# Designing a nanobody against an acidic face of ferredoxin

An acidic protein surface is an awkward thing to bind. Its carboxylates are comfortable in water, and a binder must repay whatever solvation it strips away while fitting the few nonpolar side chains among them. That was the problem posed here to a 120-residue nanobody by a bacterial ferredoxin.

Target sequence: MMKMPMSDDDFEIYPENVPGKYFVKNLCIDCQLCADIAPKNFACNEDEEYHYVIKQPENAEEEAQVIEALEYCPTESIDIFNDEIE

Starting nanobody: QVQLQESGGGLVQAGGSLRLSCAASGRLDSNAIMAWFRQTPGKEREFVAAIIMPGGRTLYADSVKGRLTISRGNAKNTVSLQMNVLKPDDTAVYYCAAKERGRSRSYTYWGQGTQVTVSS

Backbone model:
Amino acid sequence: MMKMPMSDDDFEIYPENVPGKYFVKNLCIDCQLCADIAPKNFACNEDEEYHYVIKQPENAEEEAQVIEALEYCPTESIDIFNDEIE
Amino acid sequence: QVQLQESGGGLVQAGGSLRLSCAASGRLDSNAIMAWFRQTPGKEREFVAAIIMPGGRTLYADSVKGRLTISRGNAKNTVSLQMNVLKPDDTAVYYCAAKERGRSRSYTYWGQGTQVTVSS
């Protein structure tokens, strides 16, 4: 089970991430790439300059786009809940 | 297997410039992302810049925007990092890294690193 508690120095996740399988960690550099690849699933917080998951993928096409965004993310900020990454 | 080789590191005074290069040997996918990371002792590797090899889109950490420029080199699967207006805080070992679309979300290929030292 992945845990992201602030007090344990784990990565923080952005508050706008909709709960679900995918999330954006606070390593995002606001490159816009994830929104270009998966425009239905990522949005930008322009004031704080990062992206977050606005909608979890609802079908196979969206899932493939989110995975592609994850694979291209230059800072490895997009991650999968319960992937046993610690 | 793909091997990455960095070059161009060295000692430079604050305000100075350096140009790093990284060349991949072996078969790197044309859909690769190539990137630079840096690391100071006792700290984790820090992202510096990346370039998506198809199309040439460049991405930068905020701490280096406007001072460092990543670009594709003249040779196939080569990237350069032009480093201008260097500060002592830029002192680090700089690593070239690459990842291939569809294989892993993580950078799987890493160079040995090249030291950049910026004296005040």

All structures, and all verdicts on whether binding rose, fell or held, came from computation rather than measurement. Residues are numbered sequentially along each chain, not by an antibody scheme. Substitutions are always in the nanobody, and each variant was built on and compared with the reference, the best design up to that point.

## 1. L59→H

L59→H, in CDR2, gave a loss in predicted affinity. Neither the starting design nor this variant could be placed reliably on the target, so no contact explained the difference.

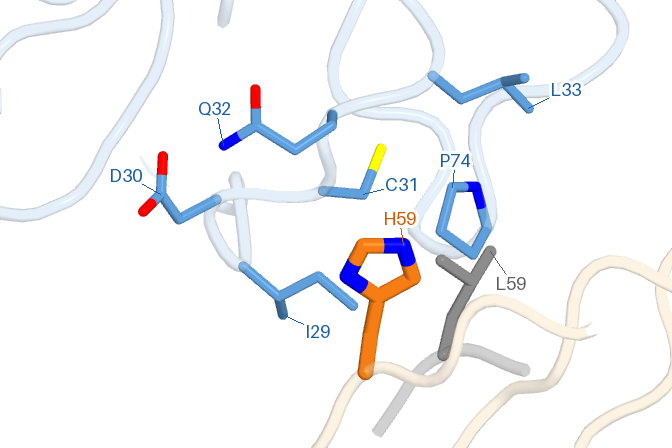
L59→H near target C31, L33 and P74, with the old side chain gray, the new one orange and target residues blue. Only one of the repeated predictions is pictured each time, with dashes for its possible hydrogen bonds; the discussion ignores those that don't recur across predictions.

## 2. S106→Y

S106→Y, in CDR3, was a predicted improvement. A well-defined complex now emerged, with the tyrosine lying against target P5 and E76 and hydrogen-bonding to D79. Its greater reach probably supplied an anchor that serine could not. This variant became the reference.

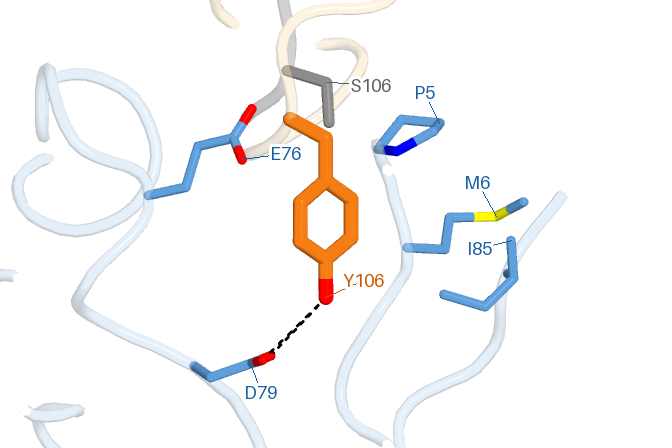
S106→Y with target P5, E76 and D79.

## 3. L59→Y + G102→S

L59→Y + G102→S was expected to make the nanobody a weaker binder, and its placement became uncertain. In the reference, L59 rested on target C31, L33 and P74, while the backbone of G102, in CDR3, hydrogen-bonded to target E71. Either a crowding ring or a less flexible loop could have been responsible.

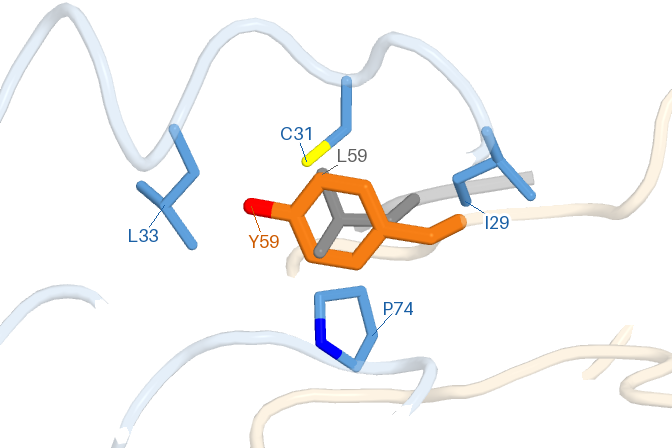
L59→Y with target I29, C31, L33 and P74.

## 4. K99→W

K99→W, in CDR3, brought a large loss in predicted affinity. The lysine had hydrogen-bonded to the backbone of target E71 and C73, whereas the variant found no dependable orientation. A rigid indole seemed a poor replacement for a slender chain delivering an amine to backbone carbonyls.

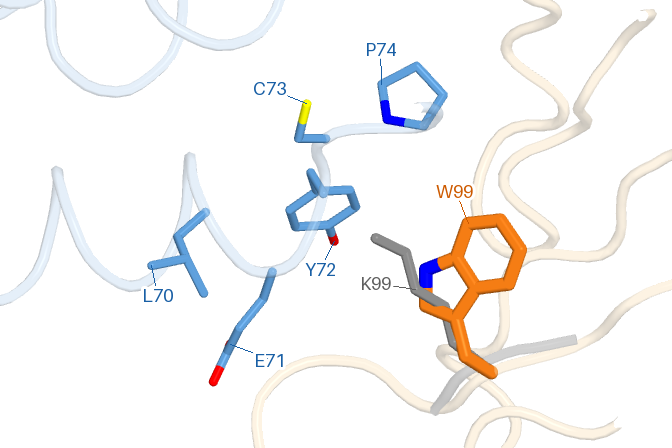
K99→W laid onto the earlier design's pose, with target E71, Y72 and C73.

## 5. I52→V

I52→V, in CDR2, was a setback for modelled binding. Isoleucine touched both target L33 and Y72, but valine, one carbon shorter, reached only Y72. Nanobody R105 also lost its packing against target D79. The hydrophobic gap apparently needed the longer side chain.

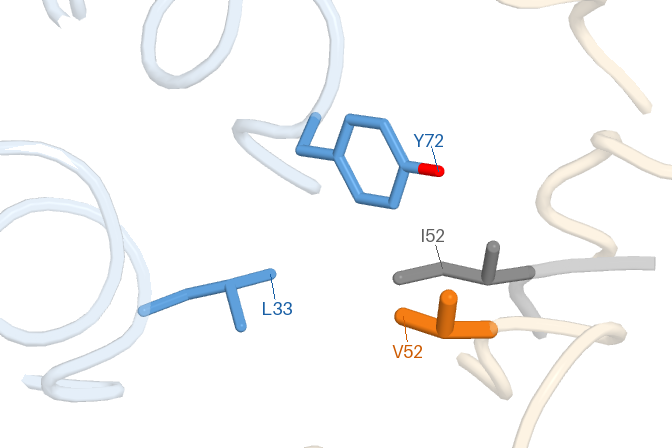
I52→V with target L33 and Y72.

## 6. I52→N

I52→N was predicted to leave the nanobody far weaker, and the complex was no longer well defined. Asparagine is close to isoleucine in size, so the likely trouble was a polar amide facing the nonpolar surfaces of target L33 and Y72.

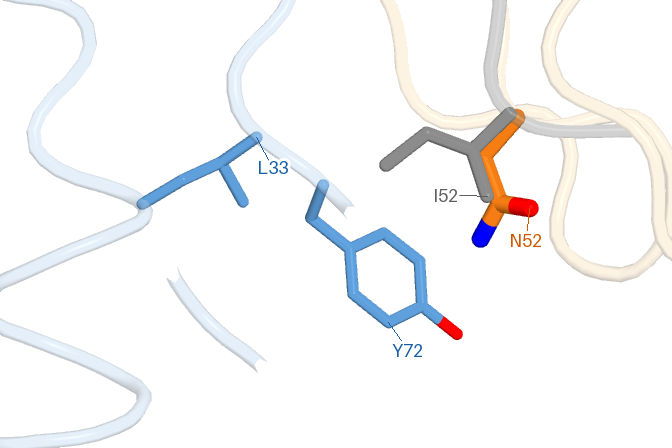
I52→N laid onto the earlier design's pose, with target L33 and Y72.

## 7. I33→M + P54→I

I33→M + P54→I produced a gain in predicted affinity. In CDR1, methionine kept isoleucine's contact with target Y72 and extended to P74. Position 54, in CDR2, made no consistent contact before or after. The backbone of nanobody N31 also gained a hydrogen bond to target Y72, and R101 settled against target E68.

The methionine's reach was the more visible explanation, but neither substitution was tested alone. Both were carried forward.

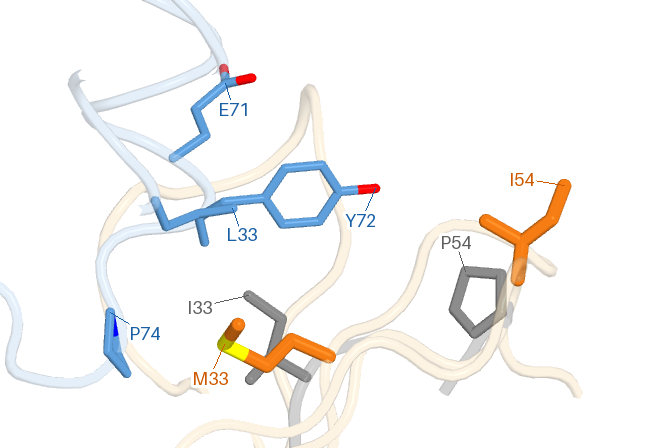
I33→M + P54→I with target L33, Y72 and P74.

## 8. M33→F

M33→F was a major predicted setback. Methionine had fitted against target Y72 and P74, but with phenylalanine the nanobody could not be positioned with confidence. Both are hydrophobic, which pointed to shape: a flexible chain could presumably settle where a broad ring could not.

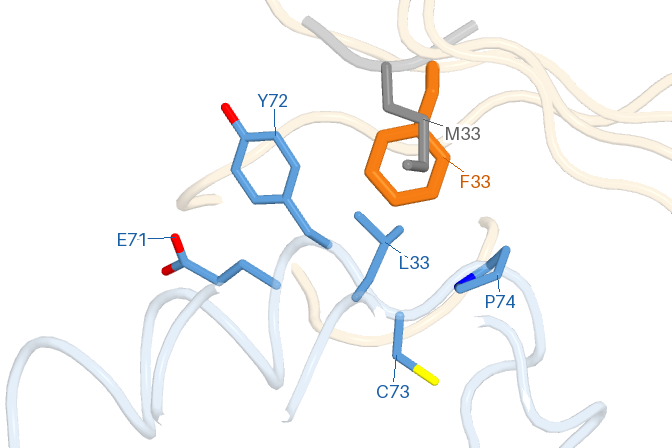
M33→F with target Y72, C73 and P74.

## 9. Y106→R

Y106→R was expected to make the nanobody bind more tightly. Arginine preserved the tyrosine's packing on target E76 and added a salt bridge to D79. That pairing appeared to outweigh the nearby like charge of target K25, and the variant became the reference.

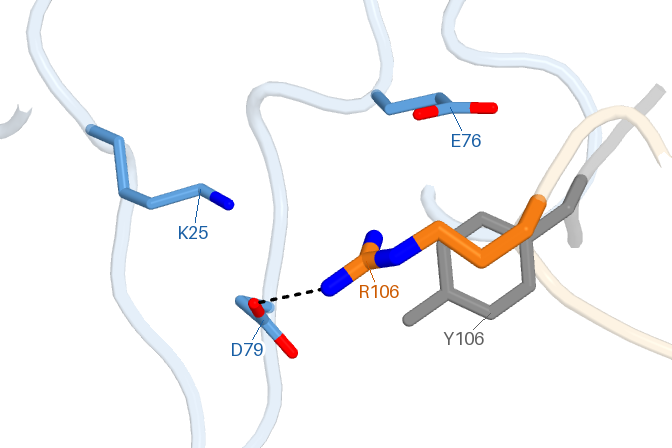
Y106→R with target K25, E76 and D79.

## 10. R57→S

R57→S, in CDR2, caused a large drop in predicted affinity. The salt bridge to target D36 disappeared, and serine made no lasting contact. Nanobody L59 also let go of target L33, and R101 lost its salt bridge to target E71, suggesting that R57 helped seat the wider interface.

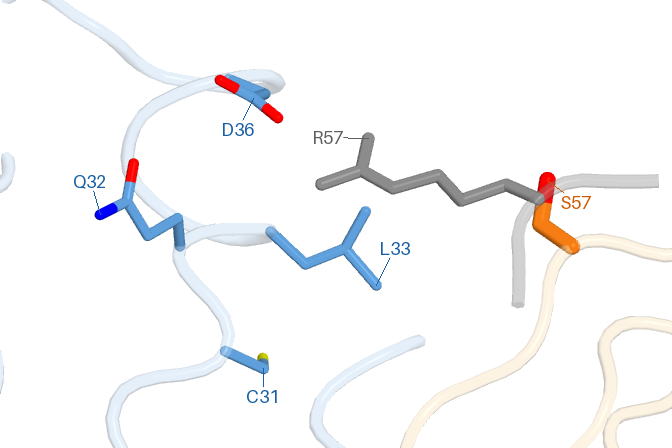
R57→S with target Q32, L33 and D36.

## 11. G55→N + R101→P

G55→N + R101→P amounted to a neutral change in computed binding. Position 55, in CDR2, stayed clear of the target. In CDR3, proline kept the packing on target E71 and Y72 but gave up the E68 contact and the E71 salt bridge.

Nanobody N31 and K99 gained contacts with target Y72, and R105 traded packing on target D79 for E71. These shifts may have offset the losses. The reference was retained.

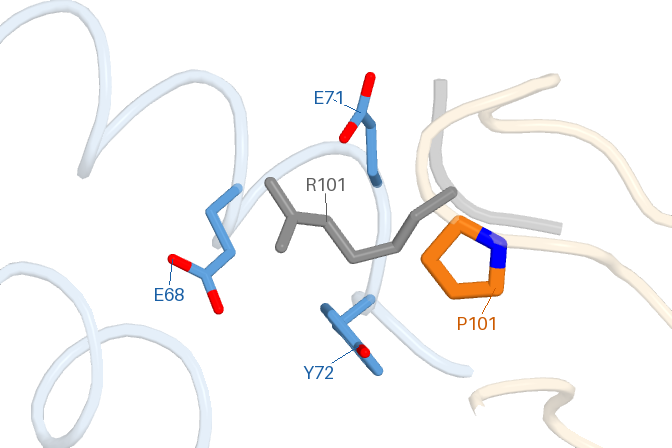
R101→P with target E68, E71 and Y72.

## 12. K99→S

K99→S was predicted to weaken binding greatly. Serine only grazed target E71, and lysine's hydrogen bonds to the E71 and C73 backbone vanished. Nanobody M33 lost target P74, while R105 lost its packing and salt bridge with target D79. With both a bulky and a small replacement faring badly, lysine's reach and charged tip seemed to matter.

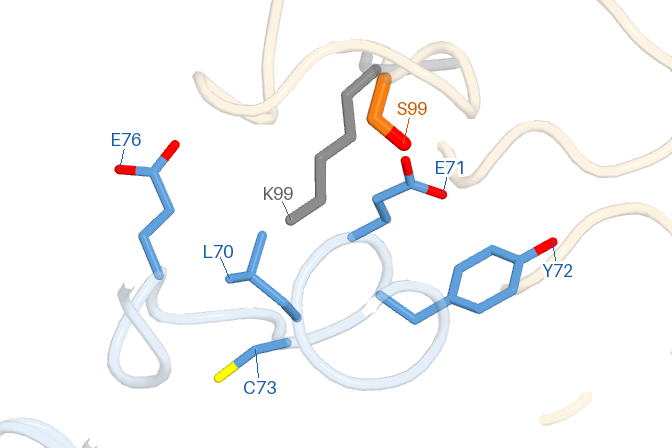
K99→S with target E71, Y72 and C73.

## 13. R57→V + Y107→G

R57→V + Y107→G led to a large predicted loss of affinity and no reliable binding mode. Valine could not replace the salt bridge to target D36. Glycine removed a CDR3 tyrosine that had lain on target P74 and E76 and hydrogen-bonded to the P74 backbone. Removing R57 had already been costly alone, so the share owed to Y107 remained unknown.

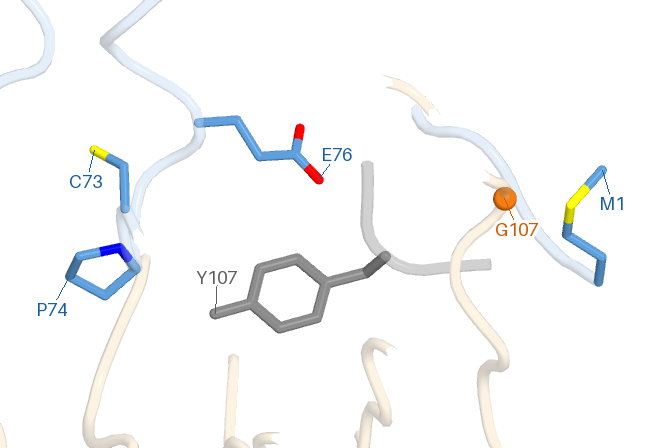
Y107→G laid onto the earlier design's pose, with target C73, P74 and E76.

## 14. R101→K + Y107→F

R101→K + Y107→F was a severe setback for modelled binding, conservative as both substitutions were. Lysine lost target E71 and formed its salt bridge with E68 instead. Phenylalanine kept the P74 packing and its own backbone hydrogen bond to target E76, but lost the E76 packing and the hydrogen bond to P74.

Among other shifts, nanobody R105 stopped packing on target D79 and framework R45 met the target's N-terminus. Since proline had been tolerated at 101, the missing tyrosine hydroxyl was the likelier cause, though it was not isolated.

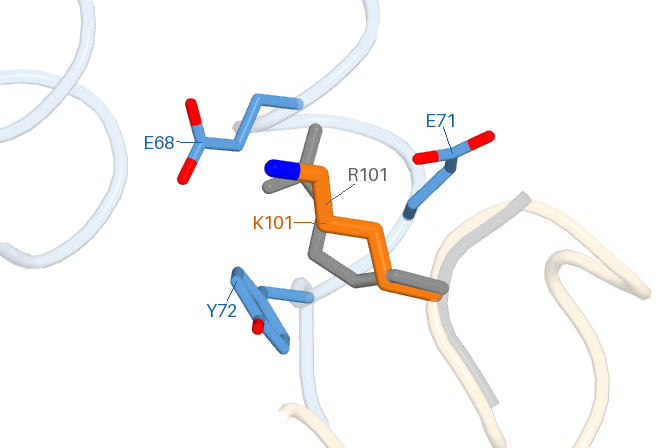
R101→K with target E68, E71 and Y72.

## 15. I52→P

I52→P was expected to make the nanobody a much poorer binder. Contact with target L33 and Y72 was lost, and nanobody N31, L59 and R101 each gave up an interaction as well. Proline probably both underfilled the site and distorted CDR2.

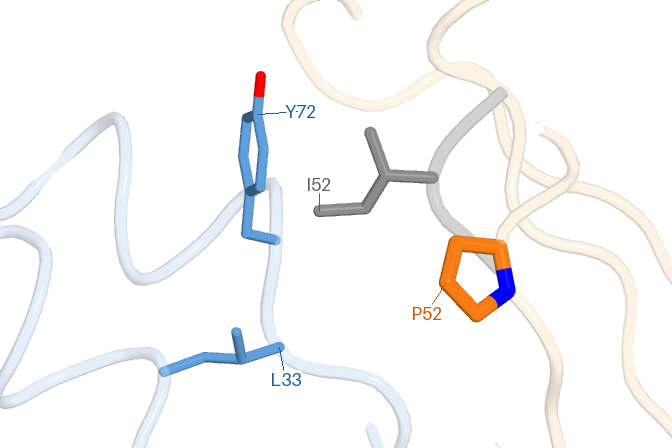
I52→P with target L33 and Y72.

## 16. L59→E

L59→E lowered predicted affinity. Glutamate still met target C31 and P74 but no longer L33. A carboxylate was presumably ill suited to a nonpolar patch on an already acidic protein.

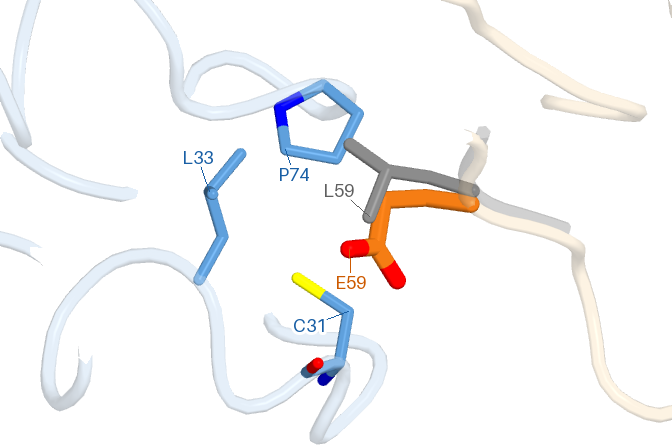
L59→E with target C31, L33 and P74.

## 17. S104→G

S104→G, in CDR3, counted as a predicted improvement. Serine had made no persistent contact, whereas the glycine backbone hydrogen-bonded to target E71. Nanobody R105 gained salt bridges to target D8 and E76, and replaced R106 as the charge near target K25. Glycine's conformational freedom probably let the loop fit more closely. The substitution was kept.

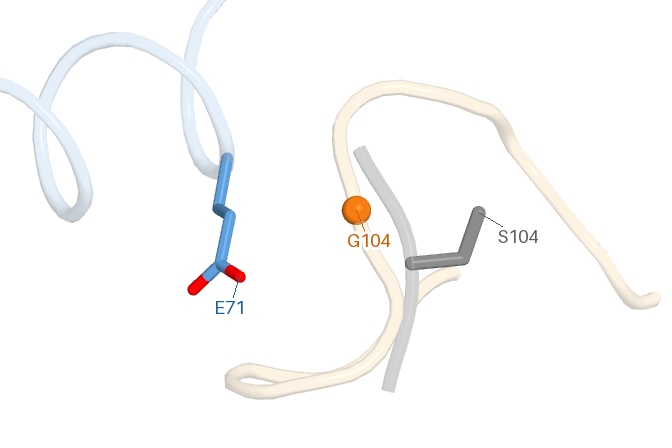
S104→G with target E71.

## The resulting design

Variant 17 was the best overall, carrying I33→M + P54→I + S104→G + S106→R. Its predicted binding was far better than that of the starting design, and its interface was modelled with confidence.

Final nanobody: QVQLQESGGGLVQAGGSLRLSCAASGRLDSNAMMAWFRQTPGKEREFVAAIIMIGGRTLYADSVKGRLTISRGNAKNTVSLQMNVLKPDDTAVYYCAAKERGRGRRYTYWGQGTQVTVSS

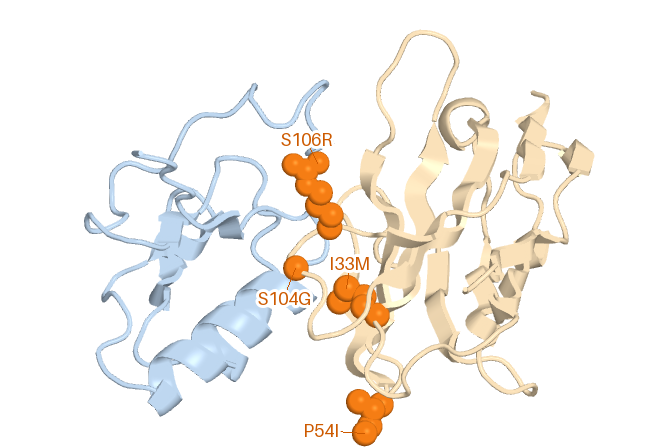
The final complex, with the target pale blue, the nanobody pale orange and side chains that differ from the start as orange spheres.

## What this target wants from a binder

The predictions favored closely fitted, mostly aliphatic side chains over the target patch of C31, L33, Y72 and P74: methionine at nanobody position 33, isoleucine at 52 and leucine at 59. Framework F47 extended that cover to target I29 and T75, though it was never varied.

Around the patch, they favored long, positively charged side chains. Nanobody R57 paired with target D36, R105 with target D8, E76 and D79, and R106 finally with target D8, while K99 held the target backbone at E71 and C73. R101 bridged to target E68 and E71 but appeared more replaceable. Glycines at nanobody positions 102 and 104 offered backbone hydrogen bonds to target E71, and tyrosine at 107 combined packing with a hydrogen bond to target P74.

The predictions argued against a bulky ring at 33 or 99, a shorter or polar residue at 52, an acid or histidine at 59, and trimming the basic side chains at 57 or 99. Less certainly, they also argued against removing the hydroxyl at 107.